Interviewer: The site on this HTH hxlR-type domain-containing protein from Bradyrhizobium mixes exposed hydrophobic side chains with charged ones, many of them arginines. How does a 94-residue minibinder cover the first kind while accommodating the second?

The target sequence: MKPVCLEPRSAAVLARMVAADRPVSAMEIGRDSGLYPNGTSQTWAELGLSLAGPLLEHRLAFKAGRRPIQFDITERGRIAIALFRIIATRQFETAQRKEVVSS

The starting binder: SKEKEKKRIRLVKLIKKVFKKEAKETKNKKKKKKFKKAVKLLKKVLKSKSLKEKIKLVKKILKILKNMPEESWLEAEAKEALKFLVKEYKEALQ

Modelled complex:
């Protein structure tokens, strides 16, 4: 994991936590990632734990339950995803304008 | 545009919130001082009506944070947001 900036996969998980507005399970995180569309509950749970790990380490999310294991976003996480969205949206808009001008 | 200015204001407020949180949580007295100074400068950015002054203030914050290693993803995101903000203000001047 890169230690200094929010990666797109991590941002996607945070975005889903915000949209859910409730704790989410490891299975839900893995399933909703789209990385294993033909997965099982177990493979999705394992993927979800892997995706959540860096968020827990950097205190962007926390464990909110145990049966099943559930995660919820922290205040730090809400700020991080808000910053990421603003920057990413503007970078996308700038890139589109450059493509239009070039053609 | 008014929509772009609203987004820039929200970005400044978010960056300020990061540095307030980092100032509270850091155990490094030198970093704490720098984060507190950054917060004061960001308050001035919000009060200023001059794009040239806003750029000057944000560049001063970046200078204060120069060569300071980041301890968290949130701190790193805030520094990138400051660099992005300078670009946004410069584009608005053109």
């Amino acid at each position: 994991m890169k230690p200094v900036c929010l990666e797109p996969r991590s941002a996607a998980v945070l975005a889903r936590m915000v949209a859910a507005d409730r704790p989410v399970s490891a299975m839900e995180i893995g399933r909703d990632s789209g990385l294993y569309p033909n997965g099982t509950s177990q493979t999705w749970a394992e993927l979800g734990l892997s995706l959540a790990g860096p968020l827990l380490e950097h205190r962007l999310a926390f464990k909110a339950g145990r049966r099943p294991i559930q995660f919820d976003i922290t205040e730090r996480g809400r700020i991080a995803i808000a910053l990421f969205r603003i920057i990413a949206t503007r970078q996308f808009e700038t890139a589109q304008r450059k493509e239009v001008v070039s053609s | 545009s008014k929509e772009k200015e609203k987004k820039r204001i929200r970005l400044v407020k978010l960056i300020k919130k990061v540095f307030k949180k980092e100032a509270k949580e850091t155990k490094n007295k030198k970093k704490k001082k720098k984060f507190k100074k950054a917060v004061k400068l960001l308050k001035k950015v919000l009060k200023s009506k001059s794009l040239k002054e806003k750029i000057k203030l944000v560049k001063k914050i970046l200078k204060i944070l120069k060569n300071m290693p980041e301890e968290s993803w949130l701190e790193a995101e805030a520094k990138e947001a400051l660099k992005f903000l300078v670009k946004e203000y410069k584009e608005a001047l053109q």

Designer: Mainly with its first and fourth helices. All structures and binding outcomes here come from computation, not measurement. Replaced residues are the binder's, and those they touch are the target's.

Interviewer: Take K7->Q, in helix 1. The lysine only grazes target T89 and E93.

Designer: Predicted binding is stronger, so this mutant becomes the parent sequence. Q7 rests against target R90, probably an easier neighbor for a neutral amide than for a positive charge.

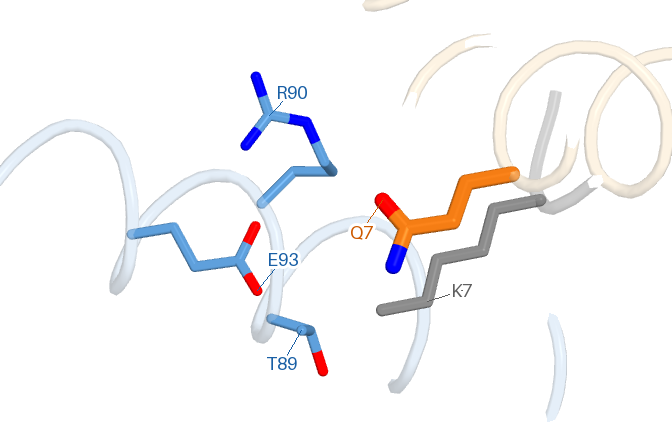
K7->Q near target T89, R90 and E93, with the old side chain gray, the new one orange and the target blue. Only one of the repeated predictions is pictured each time, with dashes for its possible hydrogen bonds; a bond that most other predictions lack is treated as absent in the text.

Interviewer: What about W73->P/F84->I, in helix 4? W73 spreads across target P3, V4, L6, P54, H58 and L60, with hydrogen bonds to V4 and H58. F84 meets I87 and R90.

Designer: The pair is predicted to stabilize the complex and carries forward. P73 retains only H58, while I84 keeps both partners. Binder E77 now reaches target F84 and I87, so smaller side chains may let the helix settle better, though neither replacement can be credited alone.

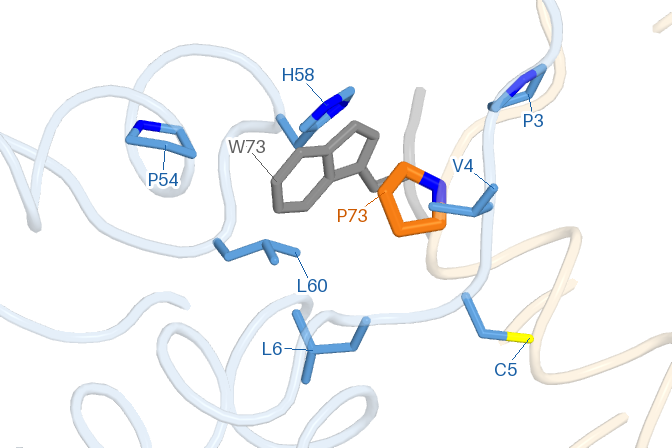
W73->P beside target P3, V4, L6 and H58.

Interviewer: And K21->A/E25->Q/E77->K? K21 lies on target E75, R76 and I79, E25 forms salt bridges with R59 and R76, and E77 touches A80, L83, F84 and I87.

Designer: Predicted binding is much weaker. A21 hardly reaches the target, Q25 loses the salt bridges, and K77 puts a positive charge against hydrophobic L83, F84 and I87. Any of these could contribute.

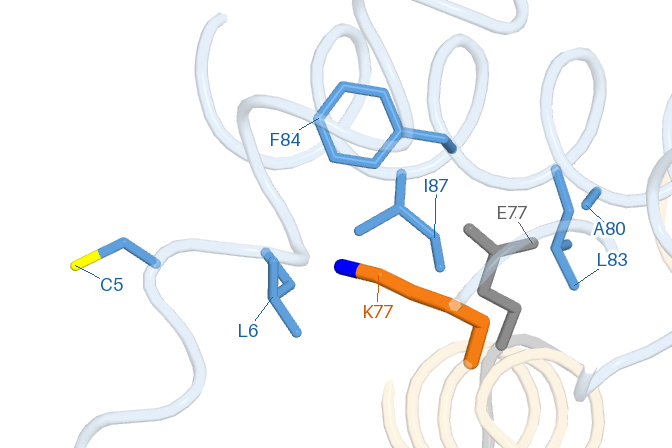
E77->K among target A80, L83, F84 and I87.

Interviewer: How does L14->I/L74->I fare? L14 sits on target A82 and L83, and L74 on R76, I79 and A80.

Designer: It is predicted to destabilize the complex. I74 keeps its partners, but I14 merely brushes the surface. Branching nearer the backbone may cost position 14 its reach.

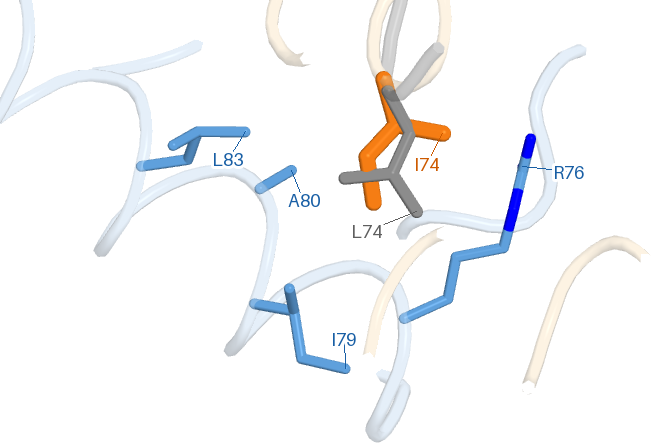
L74->I facing target R76, I79 and A80.

Interviewer: Consider K17->H/L74->Y/A76->V. K17 pairs with target E75 and lies on I79, L74 covers R76, I79 and A80, and A76 touches C5.

Designer: Binding is predicted to be far weaker. H17 trades the salt bridge for a hydrogen bond, Y74 loses A80, and V76 adds V4. The tyrosine may fit poorly, but these modest shifts don't explain so large a drop.

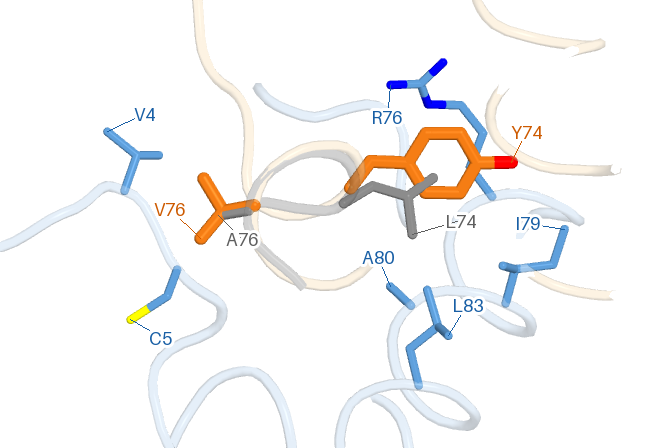
L74->Y/A76->V near target V4, C5, R76, I79 and A80.

Interviewer: What happens with A81->G? The alanine lightly touches target L83 and I87.

Designer: Predicted binding weakens, and the binder sits differently. G81 keeps only faint contact with L83. Glycine removes a methyl group and tends to loosen helices, and either effect could matter.

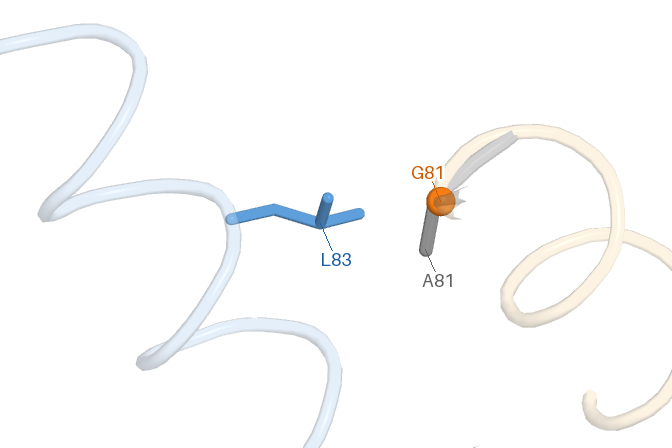
A81->G near target L83, with the old binder overlaid on the new pose.

Interviewer: And Q7->N/E22->P/E71->H? Q7 now skims target R90, E22 forms a salt bridge with R76, and loop residue E71 touches P3.

Designer: This mutant is predicted to destabilize the complex. In an altered pose, N7 meets R85 and I86, while P22 and H71 find no lasting partner. Proline removes the salt bridge and may also distort helix 1.

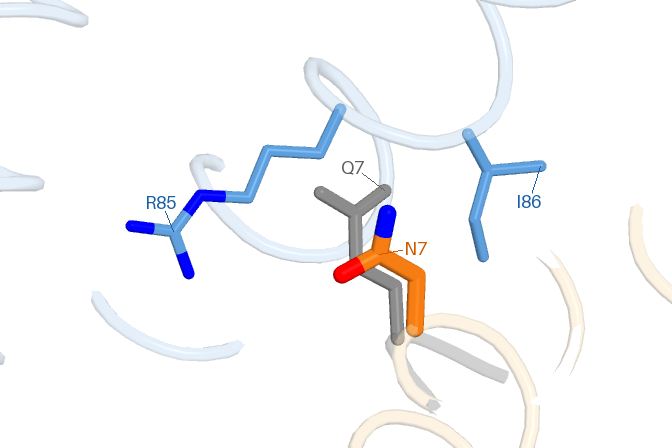
Q7->N by target R85 and I86, with the old binder overlaid on the new pose.

Interviewer: Take L74->A/A76->E/E91->F. L74 covers target R76, I79 and A80, A76 touches C5, and E91 pairs with R97.

Designer: Predicted binding is essentially unchanged, so the parent sequence stays. The binder shifts, putting A74 on E75, E76 marginally near R76, and F91 on R90. The new arrangement may offset the lost leucine packing.

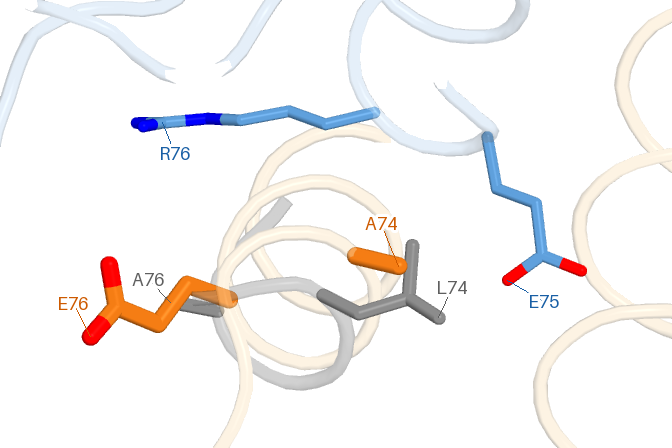
L74->A/A76->E near target E75 and R76, with the old binder overlaid on the new pose.

Interviewer: What about A76->W/E77->Y/I84->W? A76 meets target C5, E77 faces A80, L83, F84 and I87, and I84 touches I87 and R90.

Designer: The prediction is a sharp destabilization. W76 adds V4 and Y77 adds L6, but W84 loses I87. So much aromatic bulk may keep the helix from seating well, despite the added contacts.

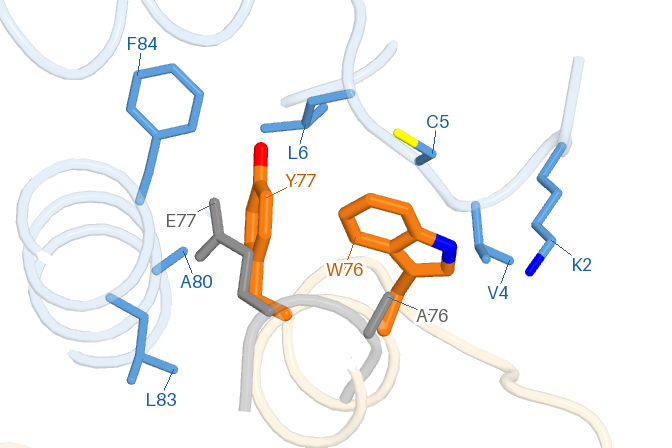
E77->Y/A76->W against target V4, C5, L6, L83 and F84.

Interviewer: And L11->F/L74->Q/A76->E/I84->E? L11 rests on target I86, L74 on R76, I79 and A80, A76 on C5, and I84 on I87 and R90.

Designer: Predicted binding is far weaker, and no reliable arrangement emerges from which to read contacts. Making much of helix 4's hydrophobic face polar is a plausible cause.

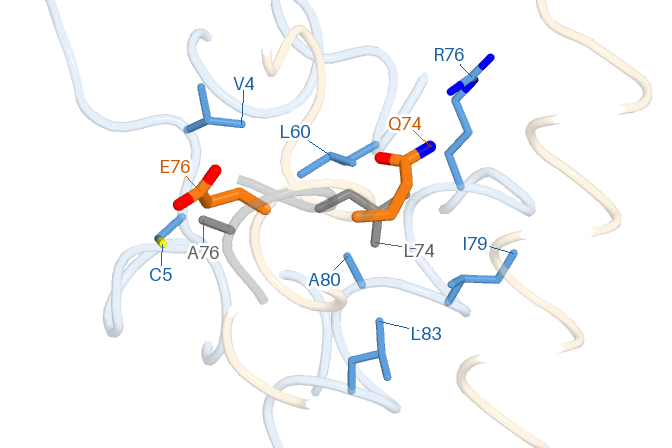
L74->Q/A76->E with target V4, C5, R76, I79 and A80.

Interviewer: How about E25->K/E71->R/L74->V/A78->Q? E25 bridges target R59 and R76, E71 touches P3, L74 covers R76, I79 and A80, and A78 grazes L83.

Designer: These are predicted to destabilize the complex. The pose changes, K25, R71 and V74 have no persistent contacts, and Q78 just reaches I79. Charge reversals near arginines and a shorter side chain at 74 may act together.

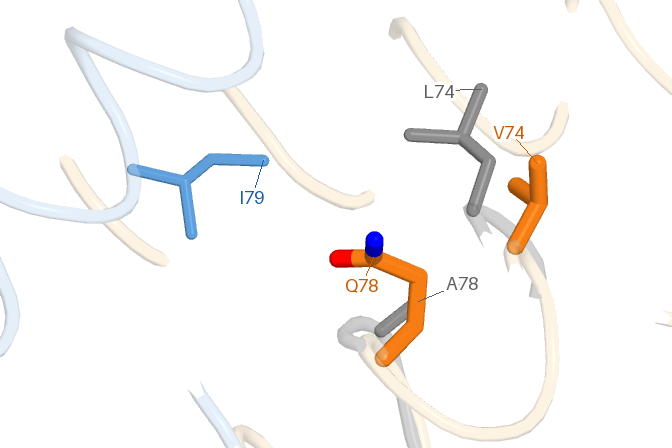
L74->V/A78->Q near target I79, with the old binder overlaid on the new pose.

Interviewer: Consider R8->N/L42->A/E77->L. R8 and L42 make no lasting target contact, while E77 lies against A80, L83, F84 and I87.

Designer: Predicted binding is stronger, giving a new parent sequence. L77 keeps those partners and adds L6, N8 hydrogen-bonds to R90, and A42 remains out of contact. Binder K17 loses its salt bridge. Taking a carboxylate off a hydrophobic patch probably helps, though N8 may too.

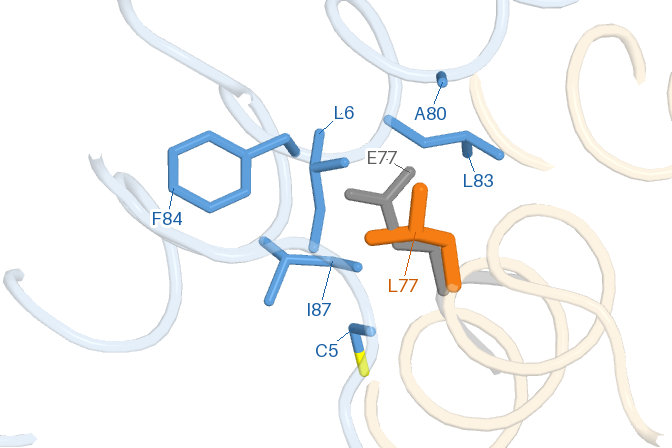
E77->L among target L6, A80, L83, F84 and I87.

Interviewer: What of A76->M/L77->K? A76 touches target C5, and L77 covers L6, A80, L83, F84 and I87.

Designer: A large destabilization is predicted. M76 moves to P3, and K77 loses A80 and F84. Both mutants with lysine at 77 fare badly, suggesting a cost for burying its charge, although neither isolates it.

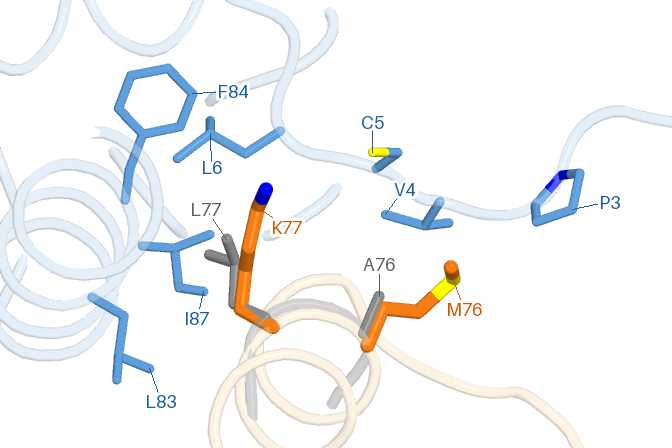
L77->K/A76->M near target P3, L6, L83, F84 and I87.

Interviewer: And K17->L alone? The lysine now just lies on target I79.

Designer: Predicted binding holds about level, and the lysine stays. L17 also lies on I79, so either side chain's hydrocarbon portion seems sufficient.

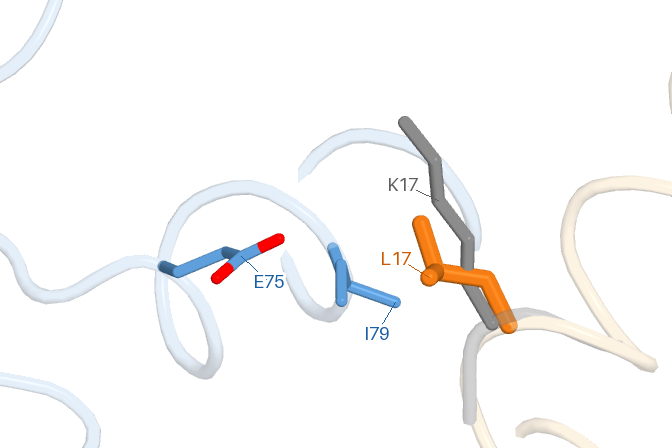
K17->L beside target E75 and I79.

Interviewer: Take K21->Q/A76->T/E80->Q/E88->S. K21 touches target E75, A76 meets C5, E80 lies on I87, and E88 pairs with R90.

Designer: This set is predicted to stabilize the complex and becomes the parent sequence. Q21 rests on R76, T76 hydrogen-bonds to the V4 backbone, and Q80 and S88 barely reach their old partners. Binder Q7 gains contact with I86 and a hydrogen bond to R90. The new hydrogen bonds may outweigh the lost salt bridge.

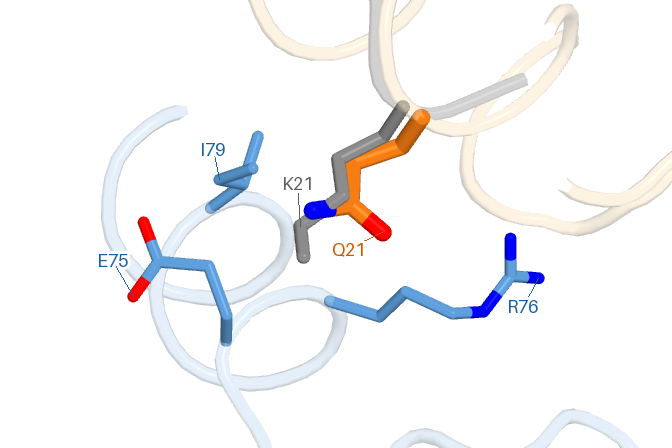
K21->Q beside target E75, R76 and I79.

Interviewer: What about Q7->R/E22->L? Q7 engages target I86 and R90, and E22 pairs with R76.

Designer: Predicted binding hardly changes, so neither is kept. R7 forms a salt bridge with E93 but sits near the like charge of R90, and L22 only skims R76. Gains and losses may cancel.

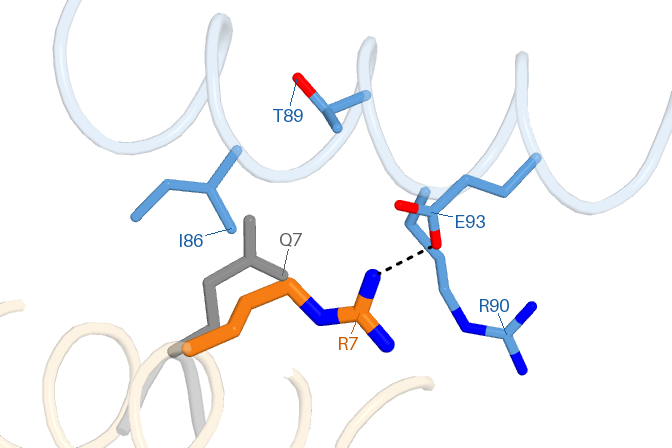
Q7->R among target I86, R90 and E93.

Interviewer: And Q7->H/V18->A/E25->K/E70->I? Q7 engages target I86 and R90, V18 grazes I79 and L83, E25 bridges R59 and R76, and E70 has no stable partner.

Designer: Predicted stability is about the same, and the parent sequence stands. H7, A18 and I70 make only light contacts, and K25 faces positive R76. Binder S72 gains a hydrogen bond to R76 and E91 a salt bridge with R90, perhaps compensating. The salt bridges at 25 thus look dispensable here.

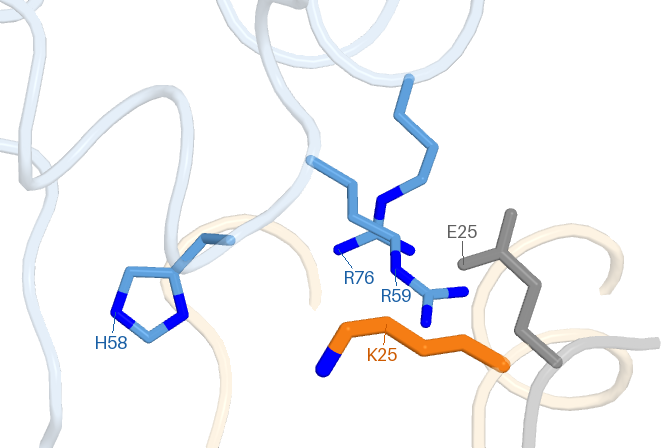
E25->K near target R59 and R76.

Interviewer: How does R10->I/K17->W/P73->Y fare? R10 lies on target I86, K17 on I79, and P73 now on V4, C5, L6 and H58.

Designer: Binding is predicted to be weaker. I10 keeps I86, W17 adds a hydrogen bond to E75, and Y73 gains L60 and A80 while losing C5. The contacts don't clearly explain this, though a ring at 73 may hinder seating, as tryptophan perhaps does.

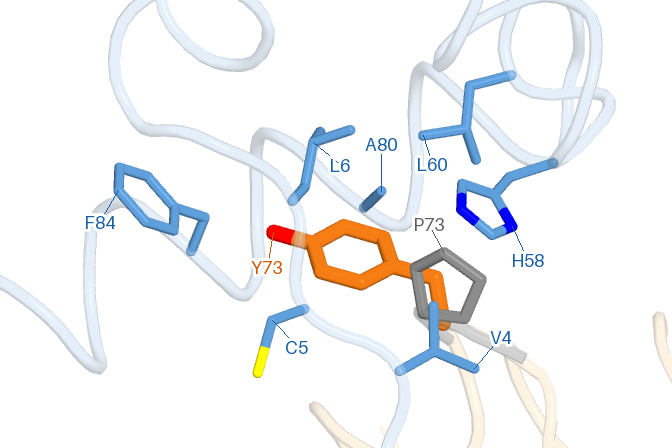
P73->Y among target V4, C5, L6, H58 and L60.

Interviewer: And L77->F/I84->Q/S88->Y? L77 covers target A80, L83, F84 and I87, I84 meets I87 and R90, and S88 grazes R90.

Designer: The mutant is predicted to destabilize the complex severely. All the replacements keep the same partners, so contacts alone don't account for it. Bulk at 77 or polarity at 84 could be responsible.

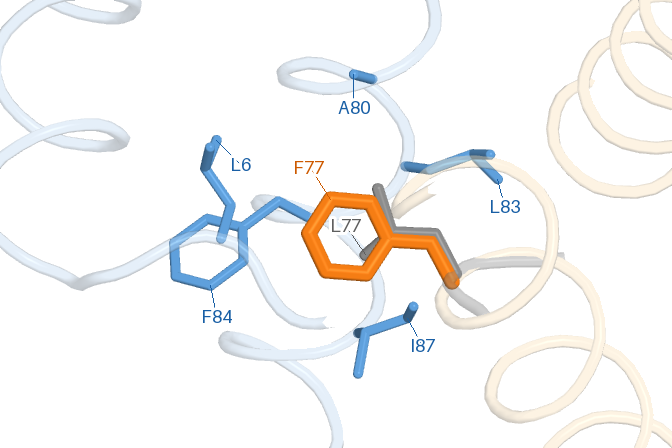
L77->F against target A80, L83, F84 and I87.

Interviewer: Which design comes out best?

Designer: The one combining K7->Q/R8->N/K21->Q/L42->A/W73->P/A76->T/E77->L/E80->Q/F84->I/E88->S. Its modelled interface is confident, and predicted binding is much stronger than at the start.

Its sequence: SKEKEKQNIRLVKLIKKVFKQEAKETKNKKKKKKFKKAVKLAKKVLKSKSLKEKIKLVKKILKILKNMPEESPLETLAKQALKILVKSYKEALQ

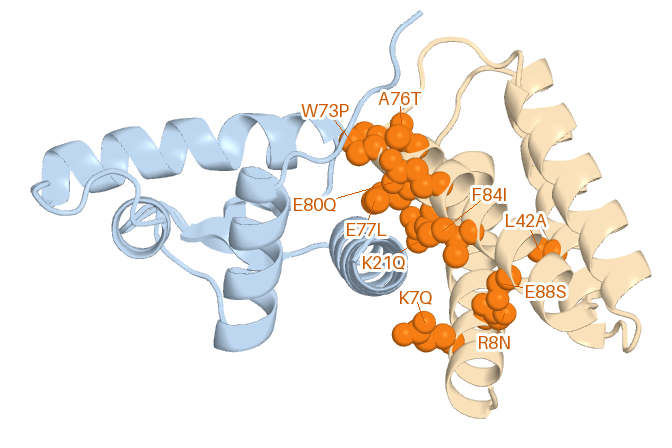
The final complex, with the target pale blue, the binder pale orange and side chains that differ from the start as orange spheres.

Interviewer: So what does this target want from a binder?

Designer: The predictions favor moderately sized aliphatic side chains over target I79, A80, A82, L83, F84, I86 and I87, supplied by binder L11, L14, L74, L77, A81 and I84. Beside the target's N-terminal loop, they favor compact P73 and a backbone hydrogen bond from T76.

Around the rim, they favor neutral amides at binder 7 and 8 for target R90, and at 21 for R76. Binder E22 and E25 supply salt bridges, though each can be lost in some combinations, and 17 accepts lysine or leucine.

They disfavor glycine at binder 81 and, less certainly because the replacements come in groups, charge or aromatic rings at 77, large rings at 73, polar residues at 84 and proline at 22.